# Reading a minibinder against NADH-quinone oxidoreductase subunit C, one replacement at a time

The target is NADH-quinone oxidoreductase subunit C from Chloroflexota.

Target sequence: MHAKLAISEIVEQLKTSFSDHVDEVVEFRGDTTVVVKAEGLIDVLTQLRHGDGMKFNLLSDLSAIDYYPNEPRFHVIYTLFSIAYNQGLRIKALTGDDNPHLPTVTSIWPSADYAEREVFDLFGVVFDGHPDPRRILMPHDWTGHPLRKDYPLGYEEVQFSFNYERVQSQKPHPKE

Starting binder, the first reference: DSEEARTFFMVARKFLYVADIIYDKMQKMSEEKREEAIEKMEEAAEYLNDGNPEKALKILLKLL

In silico complex, binder last:
């Protein structure tokens, strides 16, 4: 078995190898999170997936947080685990309100497929290169992203009234 | 669809729970047996990566 790298050593290697893309390291209650720019995300994750002493071969969670009105608005969190070394690490990628997008990580962990689609549905973060970017939680023609903090309450009321009319019009009509 | 995504991460959590038990048992194993257990756990994780969570858990549970 190759020598294990402690999380602190992994963080130092990431900071050294990807200095232009590692923005911050956060330690909270035993959890280490490395904040990475979108343009360096794939390179950092690829290194973590395959690197000697790292081997984060399991993506155990993928989630997002909307920090509106703060920028960068969307924080996407990748929770990683190394089976060989029995350790976890979190990677956070940031994308702004204007054209929120990140590269897909499905080529690294195919398990990201549905989670990325879910994040798109709920928050509107586009994952560039995703093999099947269709909406999976909301109807295909749904307008907006319901977990965004600026998702309008008036829109909800209008949708209730509009949906009532639409539901009535979609009921089978005798004749047709 | 979203049910598959949630099921997948539920299995990943179960995977990590079982793995923690196996790590504890590995402390009493020979180095050769520990290496074999790690190889099997990595094999199981690859099935998880490939979208086959049932097989992944089956392999892992055999190490208990």
């Amino acid at each position: 078995m190759h020598a294990k790298l402690a999380i602190s050593e992994i963080v130092e290697q990431l900071k050294t190898s990807f200095s232009d893309h590692v923005d911050e390291v956060v330690e909270f209650r035993g959890d280490t999170t490395v904040v990475v720019k979108a343009e360096g995300l794939i390179d950092v994750l690829t290194q973590l997936r395959h690197g000697d002493g790292m081997k984060f071969n399991l993506l155990s969670d993928l989630s997002a947080i909307d920090y509106y009105p703060n920028e960068p608005r969307f924080h996407v969190i990748y929770t990683l685990f190394s089976i060989a070394y029995n350790q976890g690490l979190r990677i956070k990628a940031l994308t702004g309100d204007d054209n929120p997008h990140l590269p897909t990580v499905t080529s690294i962990w195919p398990s990201a497929d549905y989670a990325e689609r879910e994040v798109f549905d709920l928050f509107g973060v586009v994952f560039d290169g995703h093999p099947d970017p269709r909406r999976i939680l909301m109807p295909h023609d749904w307008t907006g992203h319901p977990l965004r903090k600026d998702y309008p309450l008036g829109y909800e009321e209008v949708q209730f009234s509009f949906n009532y009319e639409r539901v009535q019009s979609q009921k089978p009509h005798p004749k047709e | 669809d979203s049910e598959e995504a949630r099921t997948f991460f539920m299995v990943a959590r179960k995977f990590l729970y079982v793995a923690d038990i196996i790590y504890d048992k590995m402390q009493k194993m020979s180095e050769e047996k520990r290496e074999e257990a790690i190889e099997k756990m990595e094999e199981a994780a690859e099935y998880l990566n490939d979208g086959n969570p049932e097989k992944a858990l089956k392999i892992l549970l055999k190490l208990l």

Structures and outcomes alike are computed here, not measured: the effects described are what a prediction model expects, and real binding may differ.

## 1. A5V, L16V, A45E and N49H

What impact do A5V, L16V, A45E and N49H, made together, have on the binding strength of this binder? Predicted binding strength drops sharply, so the starting binder remains the reference.

In the reference, binder helix 1 sets A5 against the target's Y114 and L16 against the target's L58 and F81. On helix 2, A45 sits loosely near the target's N57 and I83, while N49 hydrogen-bonds to the backbone of N57. With all four replaced, the model finds no dependable placement for the binder. A shorter side chain at 16 and a charge at 45, beside I83, are plausible contributors, but four simultaneous changes cannot be told apart.

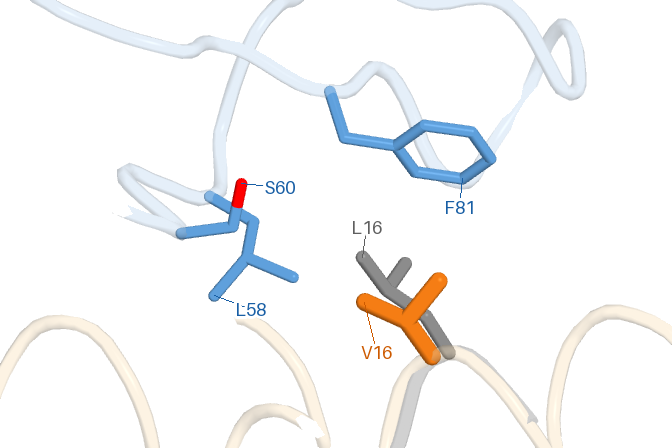
L16V laid onto the earlier design's pose, with the old side chain gray, the new one orange and target residues L58, S60 and F81 blue. The close-ups each come from a single predicted structure, whose polar contacts are dashed; the text counts only contacts that most of the models share.

## 2. A12K

Should A12K go into the affinity-maturation round? It is optional: predicted binding is about the same, and the reference stays as it is.

Position 12 is on binder helix 1, where alanine only grazes the target's S60. Lysine reaches further and hydrogen-bonds to the backbone of the target's L59 and S60. The whole pose shifts as well. Binder D1 gains a salt bridge with the target's R134, and F8 and F9 now lie against Y114, but L16 gives up L58 and F81. Perhaps the gains and losses roughly cancel.

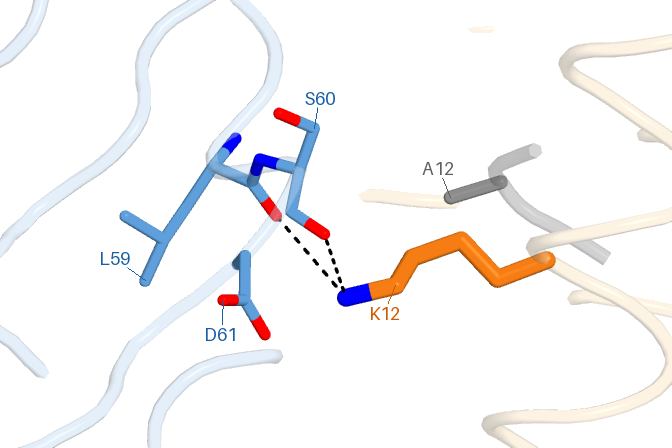
A12K beside target residues L59, S60 and D61.

## 3. E4R

Is the E4R mutant a stronger binder than the reference? No, the two are predicted to be about equivalent, and E4 stays.

E4 lies near the start of binder helix 1, where it hydrogen-bonds to the target's Y114 and rests against it. Arginine reverses the charge and keeps only a slight touch on that tyrosine. Losing a visible hydrogen bond at so little predicted cost suggests that this contact contributes little.

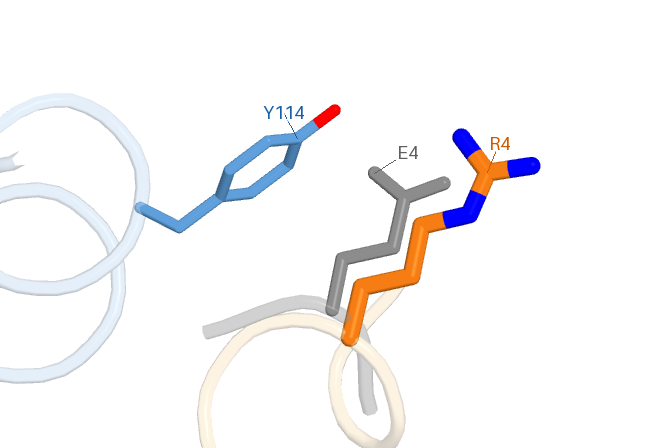
E4R beside target residue Y114.

## 4. E35F

Does E35F leave the binder binding the target better or worse than the reference? Neither; predicted binding looks about equal, and the replacement is not carried forward.

E35 is on binder helix 2, at the margin of the interface, with only a faint contact to the target's M1. Phenylalanine makes no lasting contact with the target at all. A large aromatic ring probably brings little when it has no target surface to cover.

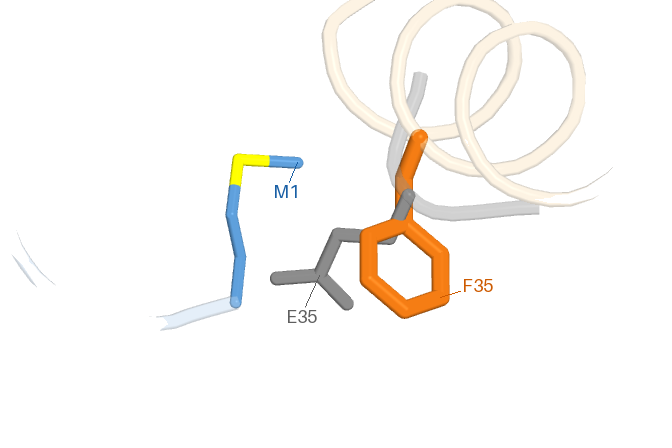
E35F near target residue M1.

## 5. A45V

Would one anticipate that the A45V mutant binds the target less well than the reference? No; better binding is predicted, and A45V becomes part of the new reference.

Position 45 is on binder helix 2, facing the target's N57 and I83. Alanine is too short to do more than brush them, whereas valine rests firmly against both. The likely reason is simple: a slightly larger, uncharged side chain covers more of this partly greasy surface.

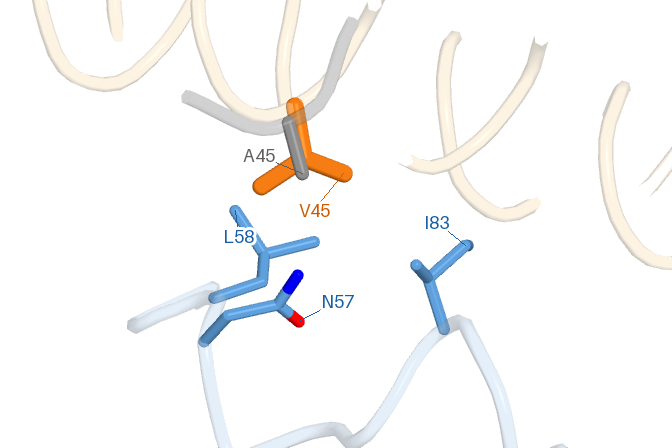
A45V beside target residues N57, L58 and I83.

## 6. M41L

What is the impact of M41L on the binding strength of this binder? A large decrease is predicted, and the reference keeps its methionine.

M41, on binder helix 2, lies against the target's I83. Leucine is also hydrophobic, so the exchange looks mild on paper, yet the model can no longer place the binder reliably. The contacts do not explain so large an effect. The most they allow is that this position seems sensitive to side-chain shape, not just to greasiness.

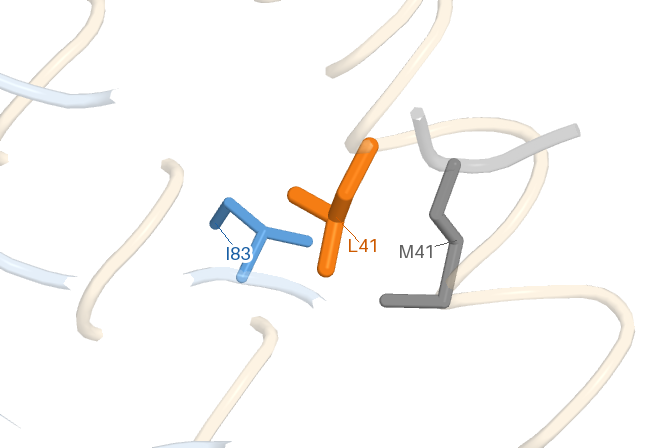
M41L beside target residue I83.

## 7. Y23E

Should Y23E go into the affinity-maturation round? No; it is predicted to undermine binding severely, and Y23 is kept.

Y23 sits on binder helix 1, where its ring covers the target's F81, I83 and N86 and its side chain hydrogen-bonds to the backbone of I83. Glutamate replaces that ring with a negative charge, and the binder's predicted placement falls apart. A charged chain is probably a poor partner for F81 and I83.

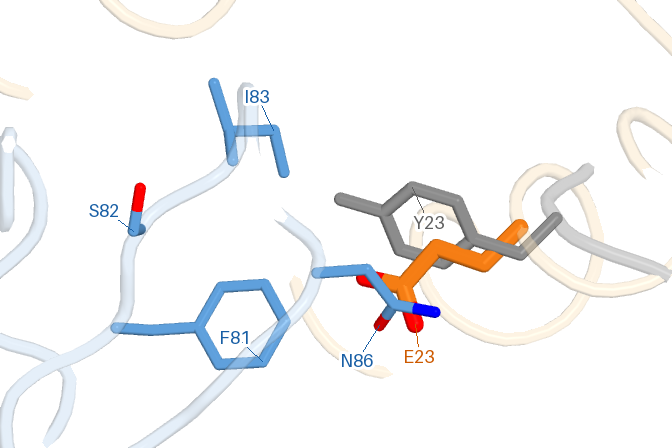
Y23E laid onto the earlier design's pose, with target residues F81, S82, I83 and N86.

## 8. E42Y

Is the E42Y mutant a stronger binder than the reference? No, it is predicted to be far weaker, and E42 remains.

E42 is on binder helix 2. In the reference it forms a salt bridge with the target's K55 while also lying against I83. Tyrosine brings a ring but no negative charge, and no trustworthy pose comes back. The loss of charge pairing with K55 may matter, as may the extra bulk; this mutant cannot separate them.

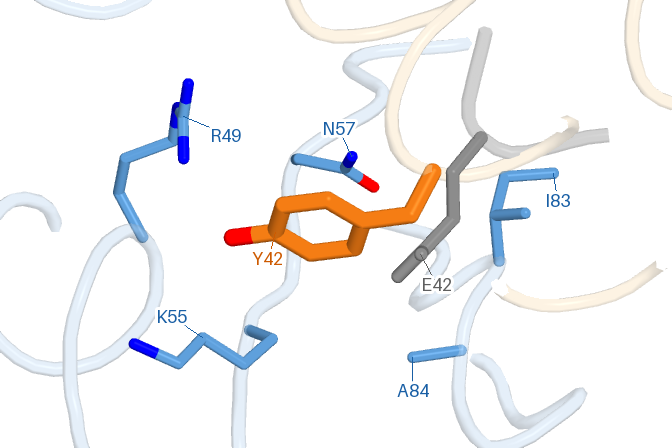
E42Y with target residues R49, K55, N57, I83 and A84.

## 9. Y23G

Does Y23G leave the binder binding the target better or worse than the reference? Much worse, by prediction, so the tyrosine stays once more.

This is the same place on binder helix 1, against the target's F81, I83 and N86. Glycine adds no charge; it simply has no side chain, so both the ring and its hydrogen bond to the I83 backbone are gone. Again the model cannot settle the binder on the target. Alongside Y23E, this suggests that the missing side chain itself is costly, whether or not a charge takes its place.

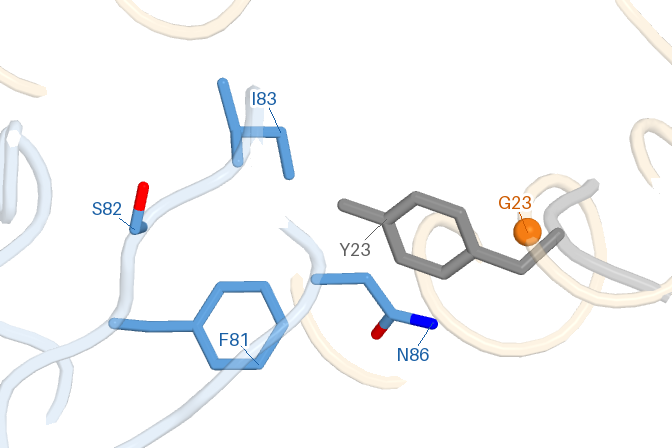
Y23G laid onto the earlier design's pose, with target residues F81, S82, I83 and N86.

## 10. F8M, A19R, M41N and N49S

Would one anticipate that a mutant carrying F8M, A19R, M41N and N49S binds the target less well than the reference? Yes, much weaker binding is predicted, and none of the four is kept.

On binder helix 1 of this reference, F8 has no lasting target contact and A19 only skims the target's I83. On helix 2, M41 lies against I83 and N49 hydrogen-bonds to the backbone of N57. The combined mutant has no reliable predicted pose. Polar asparagine facing I83 is a plausible weak point, but the bundle assigns no blame to any single replacement.

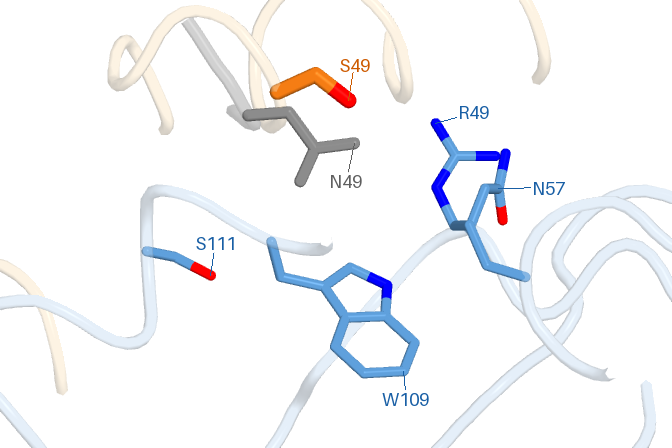
N49S laid onto the earlier design's pose, with target residues R49, N57, W109 and S111.

## 11. A19K

What is the impact of A19K on the binding strength of this binder? A large increase is predicted, and A19K joins A45V in the reference.

A19, on binder helix 1, barely meets the target's I83. Lysine lies along L58, F81 and I83, probably because its long carbon chain can cover greasy side chains while its charged end stays in water. Contacts elsewhere rearrange too: binder A5 reaches I136 and F9 reaches Y114 and E118, while L16 loses L58 and F81, and I38 loses A84.

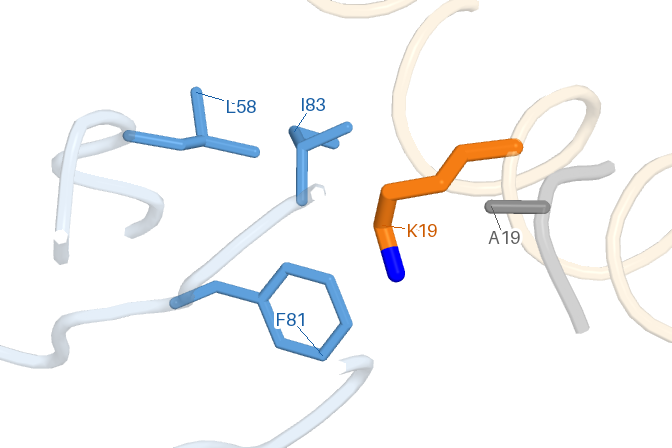
A19K beside target residues L58, F81 and I83.

## 12. E4K

Should E4K go into the affinity-maturation round? It is optional, since predicted binding seems unaffected; the reference keeps E4.

In this reference, E4 at the start of binder helix 1 just touches the target's Y114, and lysine does the same. As with E4R, reversing the charge changes little, which fits a position on the edge of the interface that carries little of the binding.

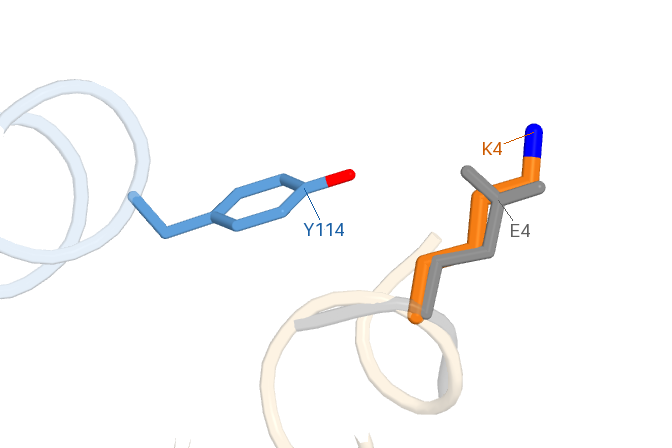
E4K beside target residue Y114.

## 13. F15H

Is the F15H mutant a stronger binder than the reference? No, it is predicted to be far weaker, and F15 is retained.

F15, on binder helix 1, rests against the target's L58. Histidine is still a ring, but a smaller and more polar one, and the binder loses its dependable predicted placement. A leucine surface most likely favors the greasier phenylalanine.

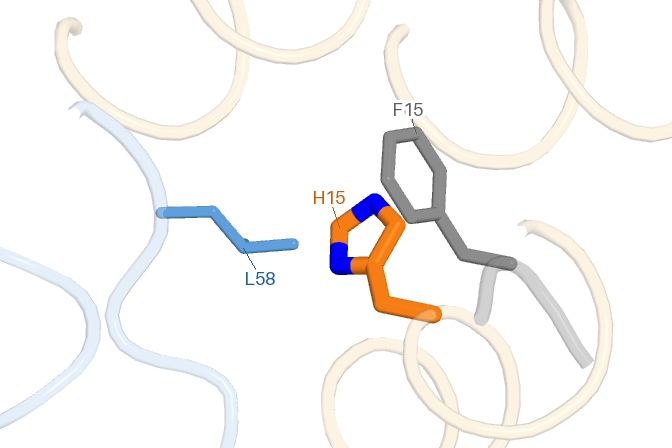
F15H beside target residue L58.

## 14. E4Y, F8W, K19E and I38V

Do E4Y, F8W, K19E and I38V together leave the binder binding the target better or worse than the reference? Much worse, by prediction, so all four are dropped.

On binder helix 1, E4 touches the target's Y114, F8 lies on S111 and Y114, and K19 covers L58, F81 and I83. On helix 2, I38 lightly meets I83 and A84. The mutant yields no pose to rely on. K19E swaps a long chain for a shorter, negatively charged one on a greasy patch, which may hurt, but its share cannot be isolated.

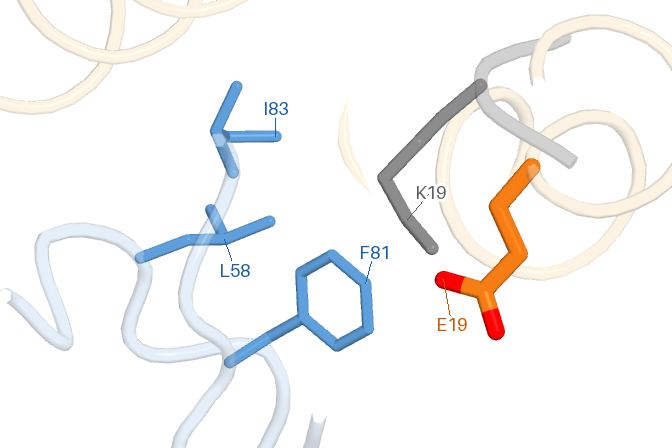
K19E laid onto the earlier design's pose, with target residues L58, F81 and I83.

## 15. D1G

Would one anticipate that the D1G mutant binds the target less well than the reference? No, comparable binding is predicted, and D1 stays for now.

D1 is in the loop that opens the binder chain, only just reaching the target's I136. Glycine keeps the same faint contact. Removing the charged side chain probably matters little because it was doing little there.

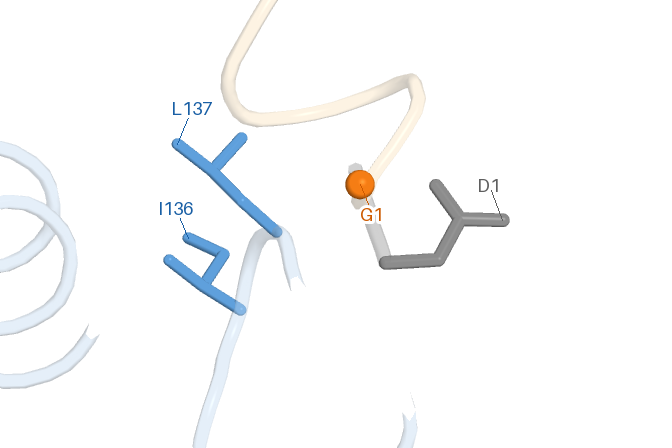
D1G, with the old binder laid onto the new pose, near target residues I136 and L137.

## 16. N49F

What is the impact of N49F on the binding strength of this binder? A large decrease is predicted, and the asparagine stays.

N49, on binder helix 2, hydrogen-bonds to the backbone of the target's N57 and to S111, and also rests against P110. Phenylalanine is bulkier and cannot form side-chain hydrogen bonds, and the model loses its grip on the pose. Here a compact polar side chain probably suits the surface better than a greasy ring.

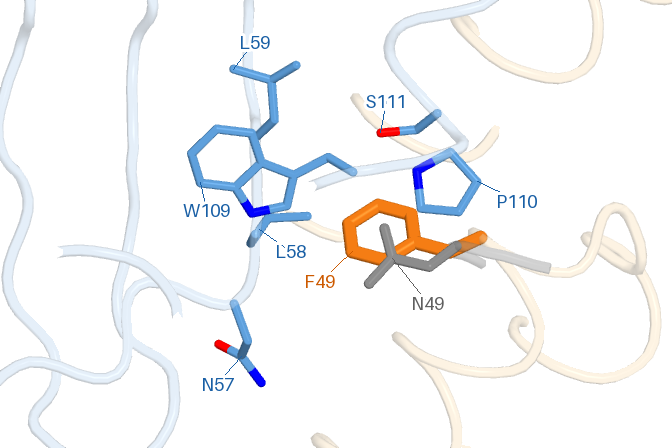
N49F with target residues N57, L58, L59, W109, P110 and S111.

## 17. D1G, A12K, Y23F and G51M

Should D1G, A12K, Y23F and G51M go into the affinity-maturation round together? Yes; the set is predicted to improve binding, and all four enter the reference.

G1 still only grazes the target's I136. K12 gains hydrogen bonds to the backbone of L59 and S60. F23 loses tyrosine's hydrogen bond to the I83 backbone but keeps its ring on F81, I83 and N86. M51, in a loop where glycine touched nothing, now covers S111 and Y114. Meanwhile, binder E46 loses its salt bridge with R49. The added contacts of K12 and M51 may help, but the gain belongs to the set: D1G and A12K each looked neutral alone in earlier references, and the other two were never tried singly.

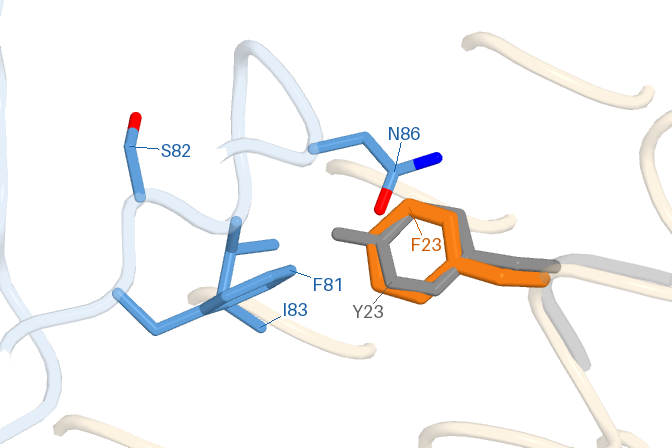
Y23F beside target residues F81, S82, I83 and N86.

## 18. Q27K

Is the Q27K mutant a stronger binder than the reference? No, it is predicted to be equivalent, and Q27 is kept.

Position 27 is on binder helix 1, but neither glutamine nor lysine makes a lasting contact with the target. With nothing to meet on the other side, the new charge has little obvious way to change binding.

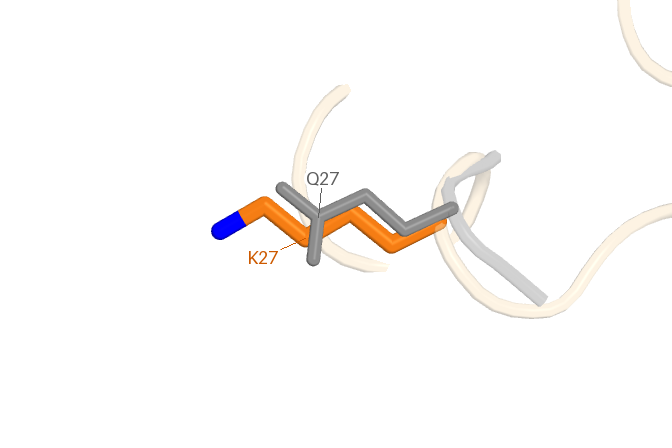
Q27K, with no target residue close enough to be drawn.

## The design that remains

The overall best is the reference formed by the D1G, A12K, Y23F and G51M set on top of A45V and A19K. It is predicted to bind far better than the starting binder.

Final binder sequence: GSEEARTFFMVKRKFLYVKDIIFDKMQKMSEEKREEAIEKMEEAVEYLNDMNPEKALKILLKLL

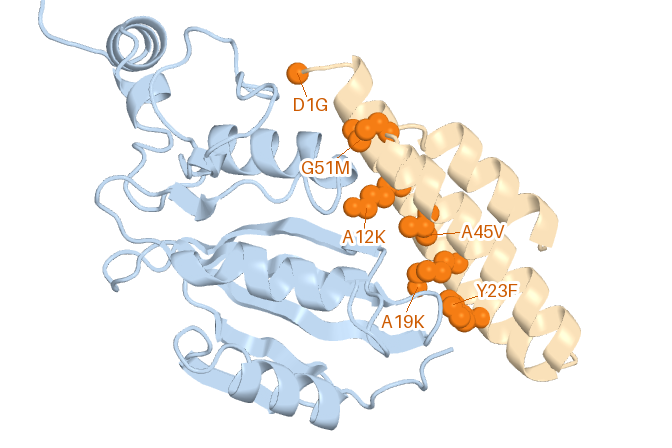
The whole final complex, with the target pale blue, the binder pale orange and the side chains that differ from the start shown as orange spheres.

## What this target wants from a binder

The predictions favor a greasy core facing the target's L58, F81 and I83. On binder helix 1, position 23 needs an aromatic ring: glutamate and glycine fail there, while phenylalanine is accepted within a successful set. Position 15 favors phenylalanine over histidine. Position 19 favors lysine, whose long chain covers all three target residues.

On helix 2, valine suits position 45, and methionine is the safe choice at 41, though why leucine fails is unclear. Position 42 favors glutamate over tyrosine. Position 49 favors asparagine, which meets N57, P110 and S111; phenylalanine fails there alone, while histidine and serine appear only in failed groups.

Lysine at 12 and methionine at 51 add contacts at L59, S60, S111 and Y114, but their separate value is unproven. Positions 1, 4, 27 and 35 tolerate the single changes tried, so they offer little leverage. What to avoid is removing the ring at 23, putting greasy bulk at 49, and bundling several changes at contact positions, where a failure teaches little about its cause.